# Fitting a minibinder to a leucine-rich face of a metal-sensitive regulator

A glutamate stood out at one end of the binding site, a negative charge bordering a surface made largely of leucines. The site belonged to a metal-sensitive transcriptional regulator from a Chloroflexota bacterium, and the sequence used may represent just one domain of that protein.

Target sequence: MLPEASGLPAEAREDLIRRLRKIEGQTQGIQRMLADGRACREVLNQLASVRAATHRVSLELMKHYALACLQDPHCMESEQDLADLIDMLLRLPT

Starting minibinder, 67 residues: MTPEDREFMVALLFIGLDLRTMGASGEEGLRHAQRMRNMFDNGVPLDDVKRTMEETKARTNARIKAQ

Structure prediction before any mutation:
Amino acid sequence: MLPEASGLPAEAREDLIRRLRKIEGQTQGIQRMLADGRACREVLNQLASVRAATHRVSLELMKHYALACLQDPHCMESEQDLADLIDMLLRLPT
Amino acid sequence: MTPEDREFMVALLFIGLDLRTMGASGEEGLRHAQRMRNMFDNGVPLDDVKRTMEETKARTNARIKAQ
Repeated sequence: MLPEASGLPAEAREDLIRRLRKIEGQTQGIQRMLADGRACREVLNQLASVRAATHRVSLELMKHYALACLQDPHCMESEQDLADLIDMLLRLPT
Repeated sequence: MTPEDREFMVALLFIGLDLRTMGASGEEGLRHAQRMRNMFDNGVPLDDVKRTMEETKARTNARIKAQ
């Protein structure tokens, strides 16, 4: 059984939220670039940056779940639960 | 699941995380995970599988940094 978000340490949750706030700021900046008529290449580069930042949040979330799960004897008790988590990790879009 | 099996699956999870963090694709990660699973299932000692995991991480990191 995969852990719930409530099982993450407070510091991990705060870090992930902080990263998402930075992404929010990046997307607001992209909105301004579009309103200002900035070059398509510049906007696409910023969108690529947002995608990369979102990908890193996903990986950090998975890492924190895995670490929390290692400390819970009821998490990852079955081979299927571990296989499901590994499959989810490997299917994360870049 | 035996304690050794669990230790292997945990190690497999973390090698997957490390590879993806370095920038490896999900497909590349899957290939490495399958290879290490086959090694373990065919009786390769866990310490040797873990050594292969560390070597794979190092090679992958070097390849990605060279791109």

All structures were predicted, and every change in binding was judged by computation rather than experiment. Each variant was made from the best design so far and compared with it.

## The central face and its flanks

The first variant carried M9Y in the binder's first helix, where Met9 had rested against the target's Glu79, Leu82 and Ala83. Computed binding was about the same, and the starting design was kept. Tyr9 formed a hydrogen bond to Glu79 and still touched Leu82, but no longer Ala83, so the gain and loss may have cancelled.

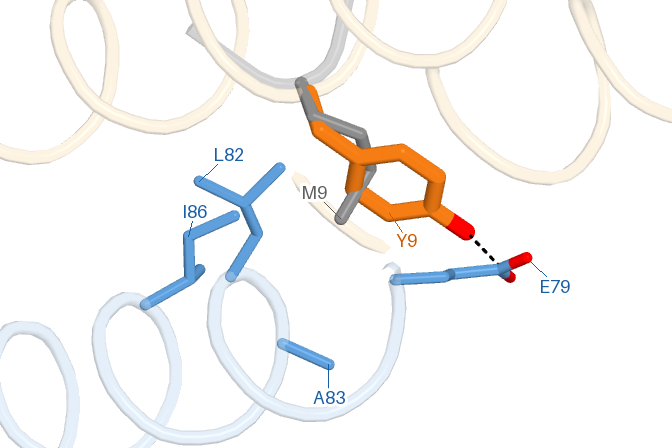
M9Y beside target Glu79, Leu82, Ala83 and Ile86, with the old side chain in gray, the new one in orange and target residues in blue. Here and below, any dashes link polar atoms that lie close in one sampled model; the text goes by what most predictions agree on, which may be fewer bonds.

Next, F14V was paired with L30K. The binder's Phe14 had covered target Ala66, Leu67 and Leu70, while Leu30, on its second helix, met target Leu90. This variant came out behind in the prediction, with no reliable bound arrangement. Either shrinking the ring or putting a charge beside a leucine could have cost hydrophobic contact.

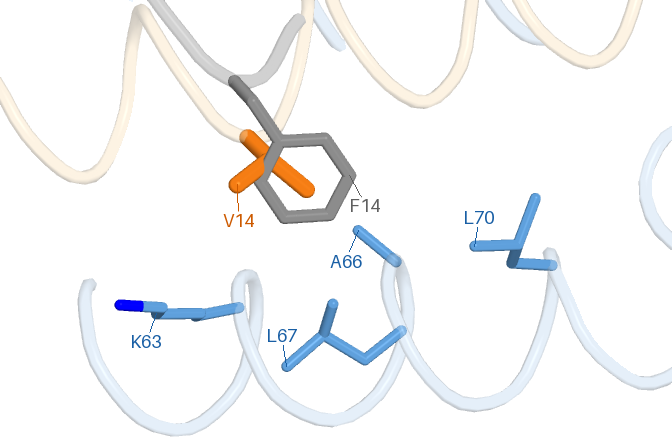
F14V with target Lys63, Ala66, Leu67 and Leu70.

L30G alone removed the binder side chain that lay against target Leu90. Predicted affinity fell, and the binder could not be placed with confidence. Glycine offers little packing surface and makes a helix more flexible, either of which may have mattered in this particular sequence.

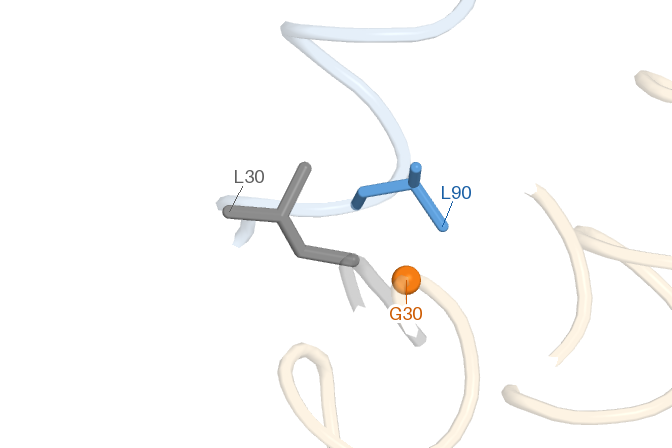
L30G opposite target Leu90.

Another variant combined L17V and G26F. Leu17 of the first helix had nestled among the target's Met62, Lys63 and Leu89, whereas Gly26 of the second only grazed target Leu90. The modelled interface deteriorated, leaving the new contacts uncertain. Valine may have been too short, or phenylalanine too large for the space a glycine had occupied.

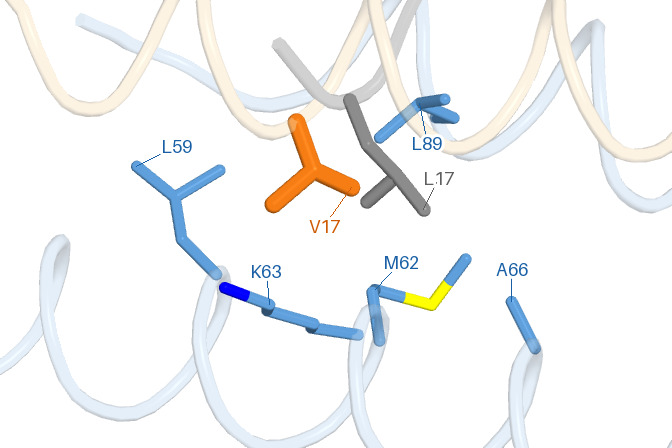
L17V among target Leu59, Met62, Lys63, Ala66 and Leu89.

M1R and L13K introduced positive charges. Met1, in the binder's opening loop, had touched target Ser78, Glu79 and Leu82, and Leu13 had sat centrally against target Ala66, Met76, Leu85 and Ile86. The result was expected to be a weaker binder and had no dependable pose. Burying a lysine is costly because its charge must give up water, though the arginine could also have contributed.

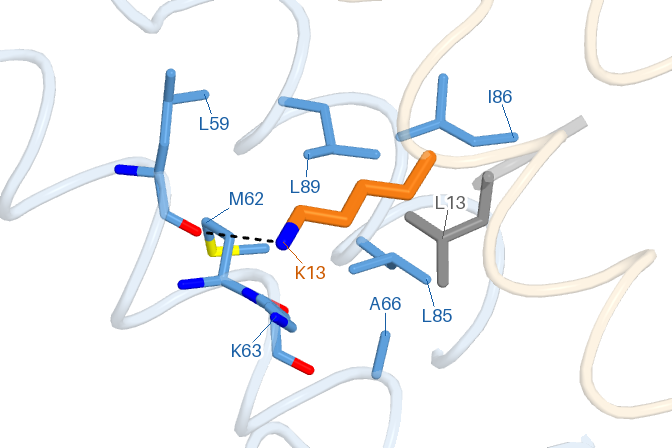
L13K with target Leu59, Met62, Lys63, Ala66, Leu85, Ile86 and Leu89.

## The rim of the site

R20W and R37K replaced polar contacts at opposite ends of the interface. The binder's Arg20 had leaned on target Leu89 and hydrogen-bonded to the backbone of Leu89, Leu90 and Leu92, while Arg37 formed a salt bridge with target Glu79. Computed binding went down, and no trustworthy complex emerged. Tryptophan cannot reproduce arginine's fan of hydrogen bond donors, and lysine keeps the charge with less reach, so both were plausible causes.

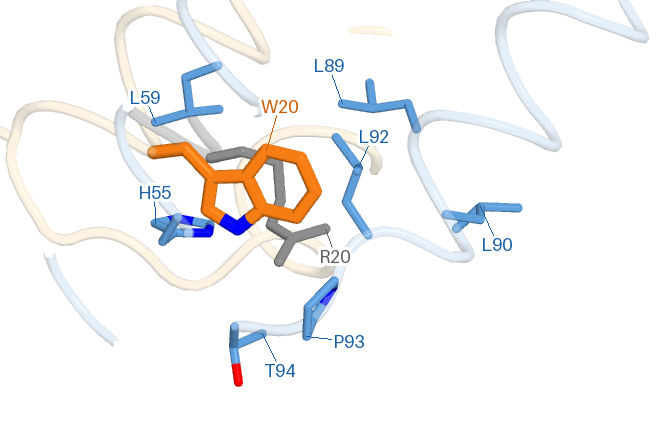
R20W near target His55, Leu59, Leu89, Leu90, Leu92, Pro93 and Thr94.

M1F and L30F put rings where the binder's methionine had met target Ser78, Glu79 and Leu82 and its leucine had met target Leu90. The pair came out behind in the prediction, with the binding geometry unresolved. Both positions stayed hydrophobic, which hinted at a problem of shape.

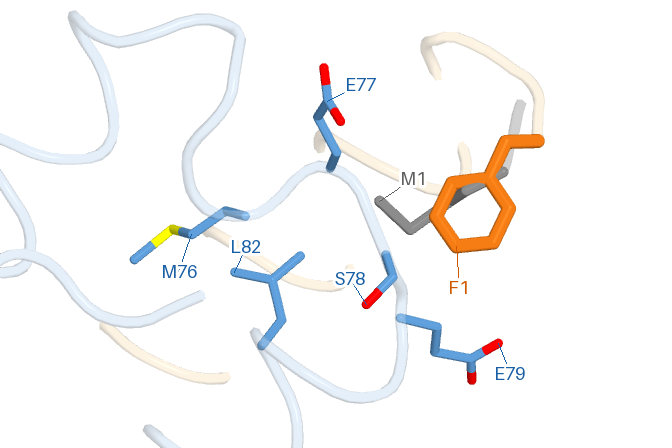
M1F, with the variant laid onto the earlier design's pose, beside target Met76, Glu77, Ser78, Glu79 and Leu82.

The single replacement V10E changed a first-helix valine that had touched target Leu70. Predicted affinity dropped. There was no reliable pose to inspect, but a carboxylate was probably a poor partner for the leucine's nonpolar side chain.

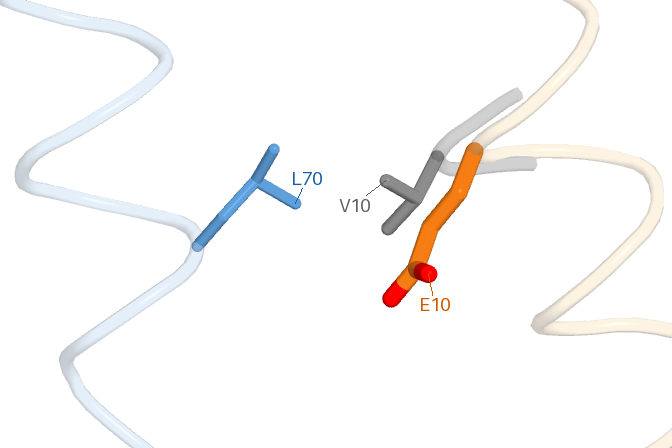
V10E next to target Leu70.

M1K and L30Y returned to the binder's contacts with target Ser78, Glu79 and Leu82 at one end and Leu90 at the other. This variant was expected to bind more weakly, and its placement was uncertain. Lysine might have attracted Glu79, but nearby opposite charges do not guarantee a gain, and the loss could not be assigned to either replacement.

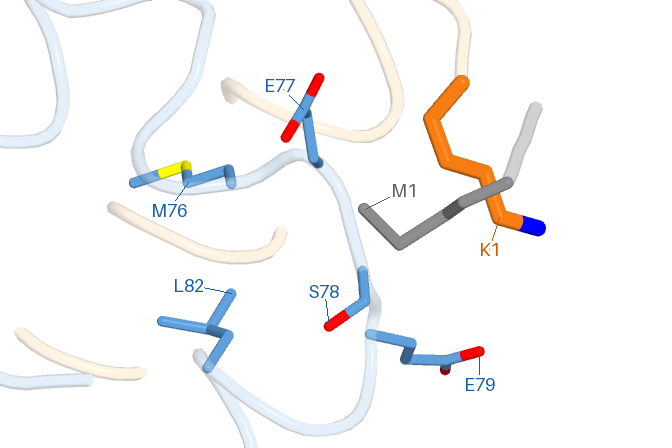
M1K alongside target Met76, Glu77, Ser78, Glu79 and Leu82.

T21F enlarged a residue late in the binder's first helix, where threonine had only brushed target Leu59. The modelled interface improved, making this the best design so far. Phe21 lay against the target's Arg56, Leu59, Glu60 and Lys63. Long charged side chains have nonpolar stems, and together with the leucine these probably gave the ring a useful surface. The gain came even though binder Arg20 lost its hydrogen bond to the backbone of target Leu90.

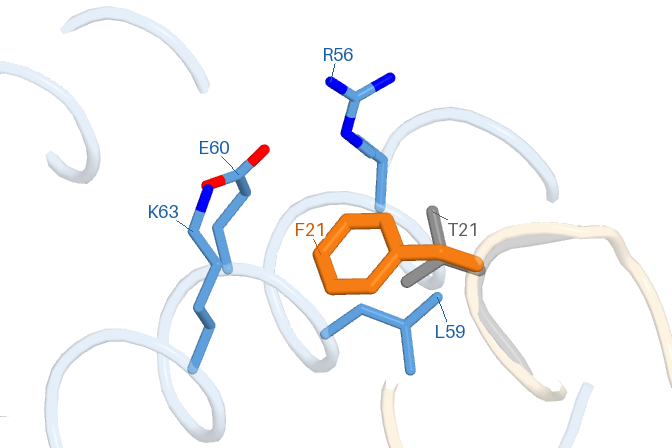
T21F with target Arg56, Leu59, Glu60 and Lys63.

## Along the binder's first helix

With Phe21 carried forward, M1Y and L17K altered the loop residue beside target Ser78, Glu79 and Leu82 and the leucine among target Met62, Lys63 and Leu89. Computed binding went down sharply, and the model settled on no convincing complex. Lys17 would have faced both hydrophobic neighbours and a like charge, a likely penalty, although the tyrosine's share was unknown.

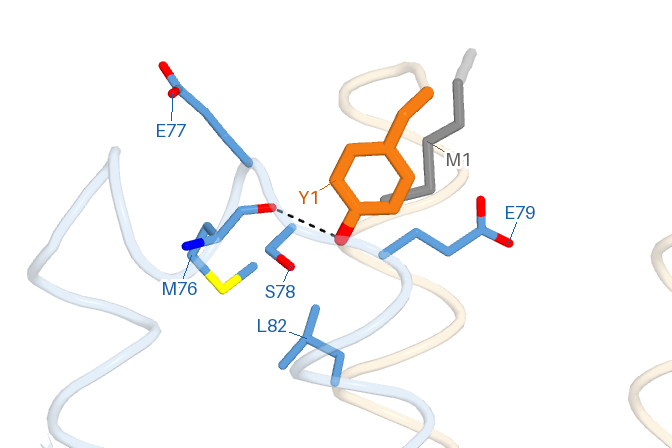
M1Y near target Met76, Glu77, Ser78, Glu79 and Leu82.

M9Y was then combined with G26F, replacing the methionine on target Glu79, Leu82 and Ala83 and the glycine at the edge of target Leu90. The variant came out far behind in the prediction, without interpretable contacts. Because M9Y alone had been neutral, crowding by Phe26 was the likelier cause, but that earlier comparison had used a design lacking Phe21.

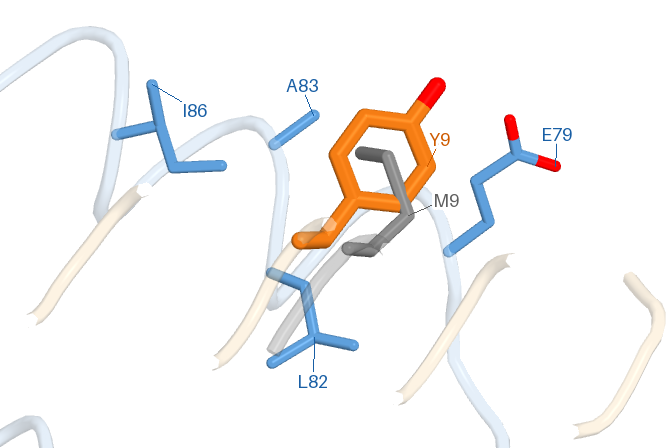
M9Y facing target Glu79, Leu82, Ala83 and Ile86.

L17I and R20M changed neighbours one helical turn apart. Leu17 had contacted target Met62, Lys63 and Leu89, while Arg20 by now lay along target Leu59 and Leu89 and hydrogen-bonded to the backbone of Leu89 and Leu92. Predicted affinity fell, and the pose was unreliable. Methionine could not supply those bonds, and isoleucine's branching close to the backbone may have fitted less well.

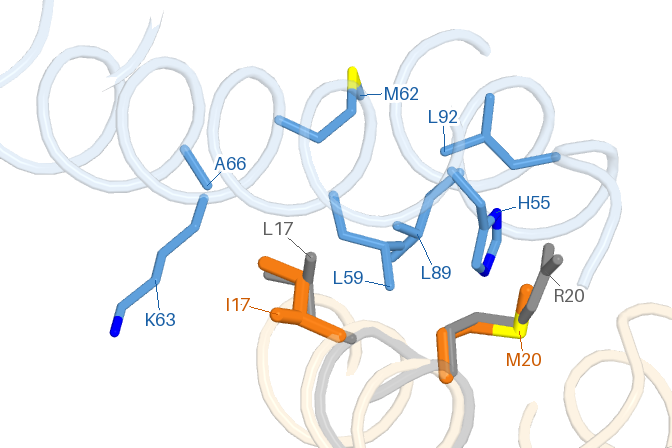
R20M and L17I with target His55, Leu59, Met62, Lys63, Ala66, Leu89 and Leu92.

R20A trimmed that same arginine alone, taking away the side chain that had reached target Leu59, Leu89 and Leu92. The modelled interface deteriorated severely, and no firm placement remained. This isolated Arg20 as important, probably because it both packed against leucines and donated hydrogen bonds to backbone carbonyls at the end of a target helix.

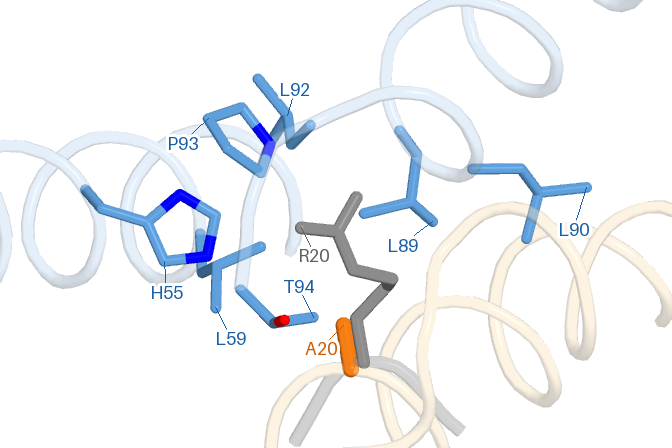
R20A beside target His55, Leu59, Leu89, Leu90, Leu92, Pro93 and Thr94.

V10F placed a ring where the binder's valine had touched only target Leu70. Predicted affinity rose substantially, and Phe10 joined Phe21 in the best design so far. The ring kept the Leu70 contact and also reached target Cys69 and Leu82, spanning two target helices. Taken with V10E, this suggested a hydrophobic hollow that valine had only partly filled.

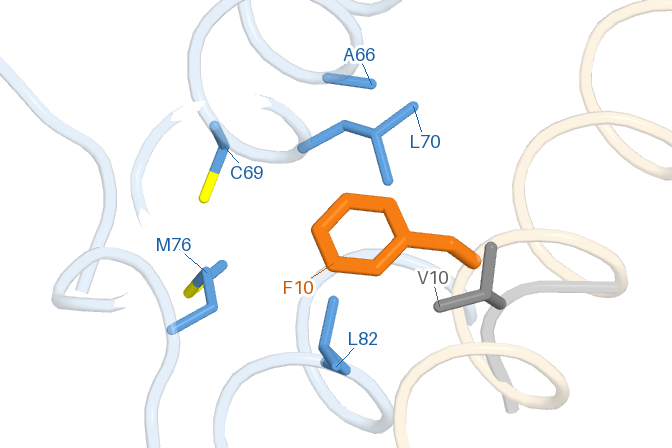
V10F among target Ala66, Cys69, Leu70, Met76 and Leu82.

## The charged borders and neighbouring leucines

F21K exchanged the binder's ring on target Arg56, Leu59, Glu60 and Lys63 for a flexible, positive side chain. Computed binding went down, so Phe21 stayed. Lys21 formed a salt bridge with Glu60 but also sat near the like charge of Lys63. An exposed ion pair with repulsion next door was apparently worth less than the ring's broad packing.

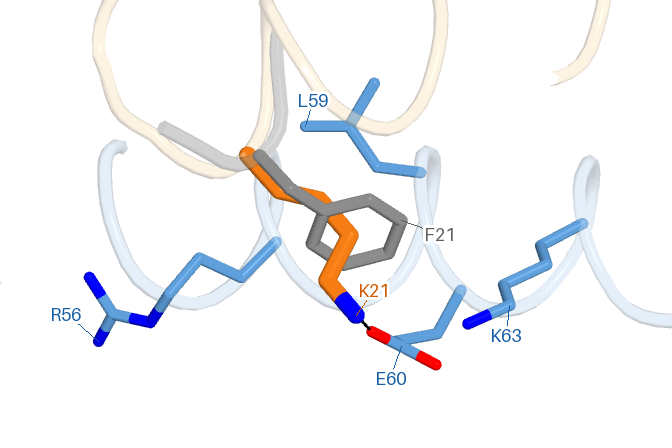
F21K opposite target Arg56, Leu59, Glu60 and Lys63.

M9S and F14Y made the first helix more polar where Met9 had met target Glu79, Leu82 and Ala83 and Phe14 had covered target Ala66, Leu67 and Leu70. The variant was expected to be a much weaker binder, and its contacts could not be established. Serine may have left a gap, or the tyrosine hydroxyl may have lacked room or a partner.

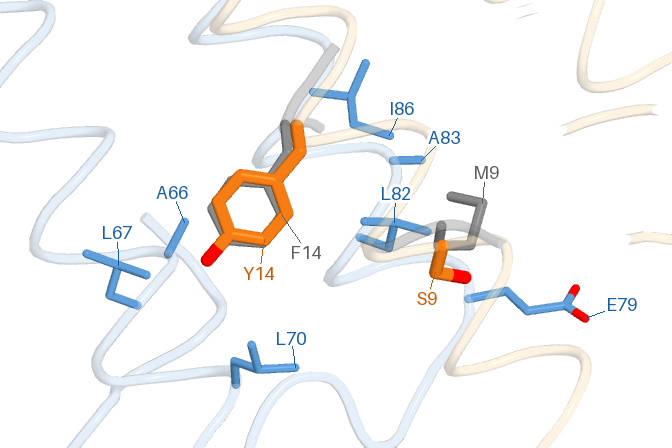
F14Y and M9S with target Ala66, Leu67, Leu70, Glu79, Leu82, Ala83 and Ile86.

L17E and R37M added a charge at the leucine touching target Met62, Lys63 and Leu89, and removed one at the arginine paired with target Glu79. Predicted affinity fell steeply, with no credible bound structure. A partly buried glutamate, the missing salt bridge or both could have been responsible.

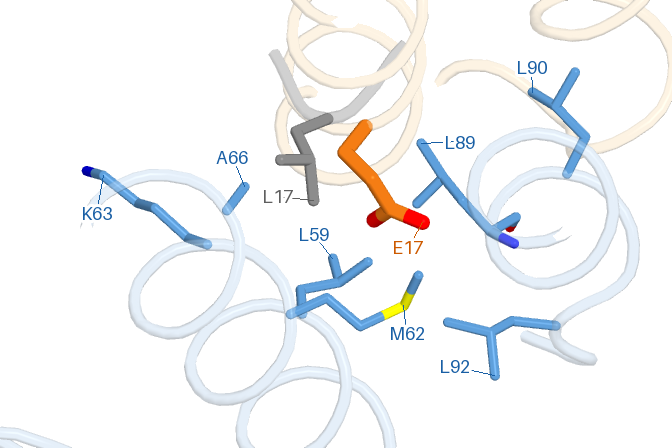
L17E, with the variant laid onto the earlier design's pose, among target Leu59, Met62, Lys63, Ala66, Leu89, Leu90 and Leu92.

D5T and L30G changed both binder helices. Asp5 had held its negative charge close to target Glu79, and Leu30 had rested on target Leu90. This variant came out ahead in the prediction, and both replacements were kept. Thr5 packed against Glu79, while Gly30 hardly reached Leu90. Relief of charge repulsion was a reasonable explanation, since L30G alone had set the starting design back. However, D5T was never tested alone, and glycine may have behaved differently with Phe10 and Phe21 present.

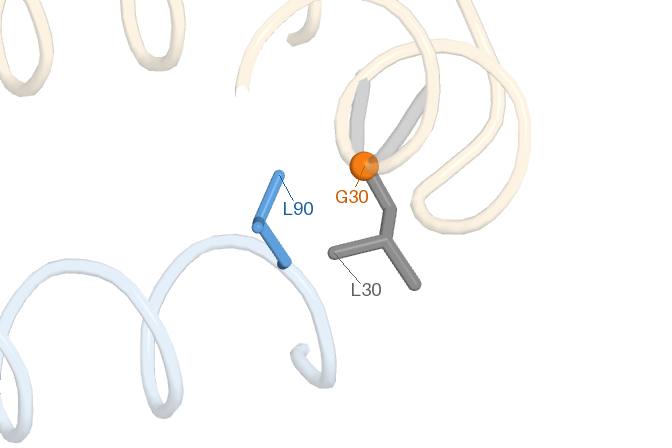
L30G beside target Leu90.

## What the target wanted from a binder

The best design overall carried D5T, V10F, T21F and L30G. It came out far ahead of the start in the prediction, with a confidently modelled interface.

Final sequence: MTPETREFMFALLFIGLDLRFMGASGEEGGRHAQRMRNMFDNGVPLDDVKRTMEETKARTNARIKAQ

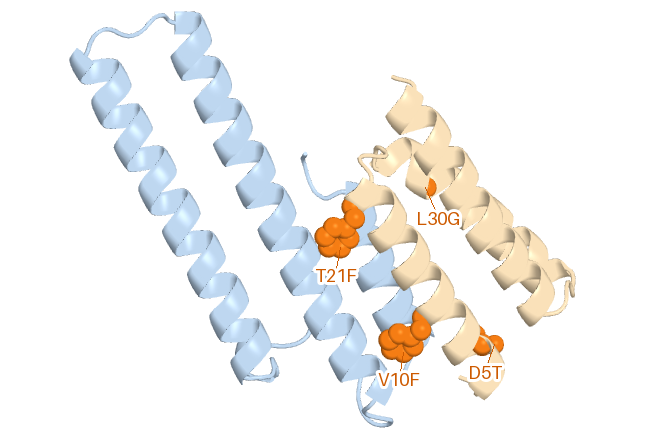
The whole final complex, with the target in pale blue, the binder in pale orange and side chains that differ from the start as orange spheres.

The predictions favored a hydrophobic stripe along the binder's first helix. The clearest gains came from phenylalanine at position 10, reaching target Cys69, Leu70 and Leu82, and at position 21, lying on target Leu59 and its charged neighbours. The binder's Met9, Leu12, Leu13, Phe14 and Leu17 completed the stripe, with Met1 packing at one end. Their individual roles were less certain, since Leu12 was never varied and the losses at the others came from paired replacements.

Around that stripe, the predictions favored arginine at binder position 20 for the target backbone at Leu89, Leu90 and Leu92. Target Glu79 was best accompanied by the binder's positive Arg37 and an uncharged residue at position 5. In the final model, binder Arg6 also hydrogen-bonded to the backbone of target Cys69, Asp72, Cys75 and Met76, though no variant tested it.

The choices to avoid, by these predictions, were glutamate at binder position 10, lysine in place of Phe21 and removal of Arg20. Paired replacements also cautioned against charges at positions 13 and 17, smaller or more polar residues at 14, and bulky rings at 1, 26 and 30.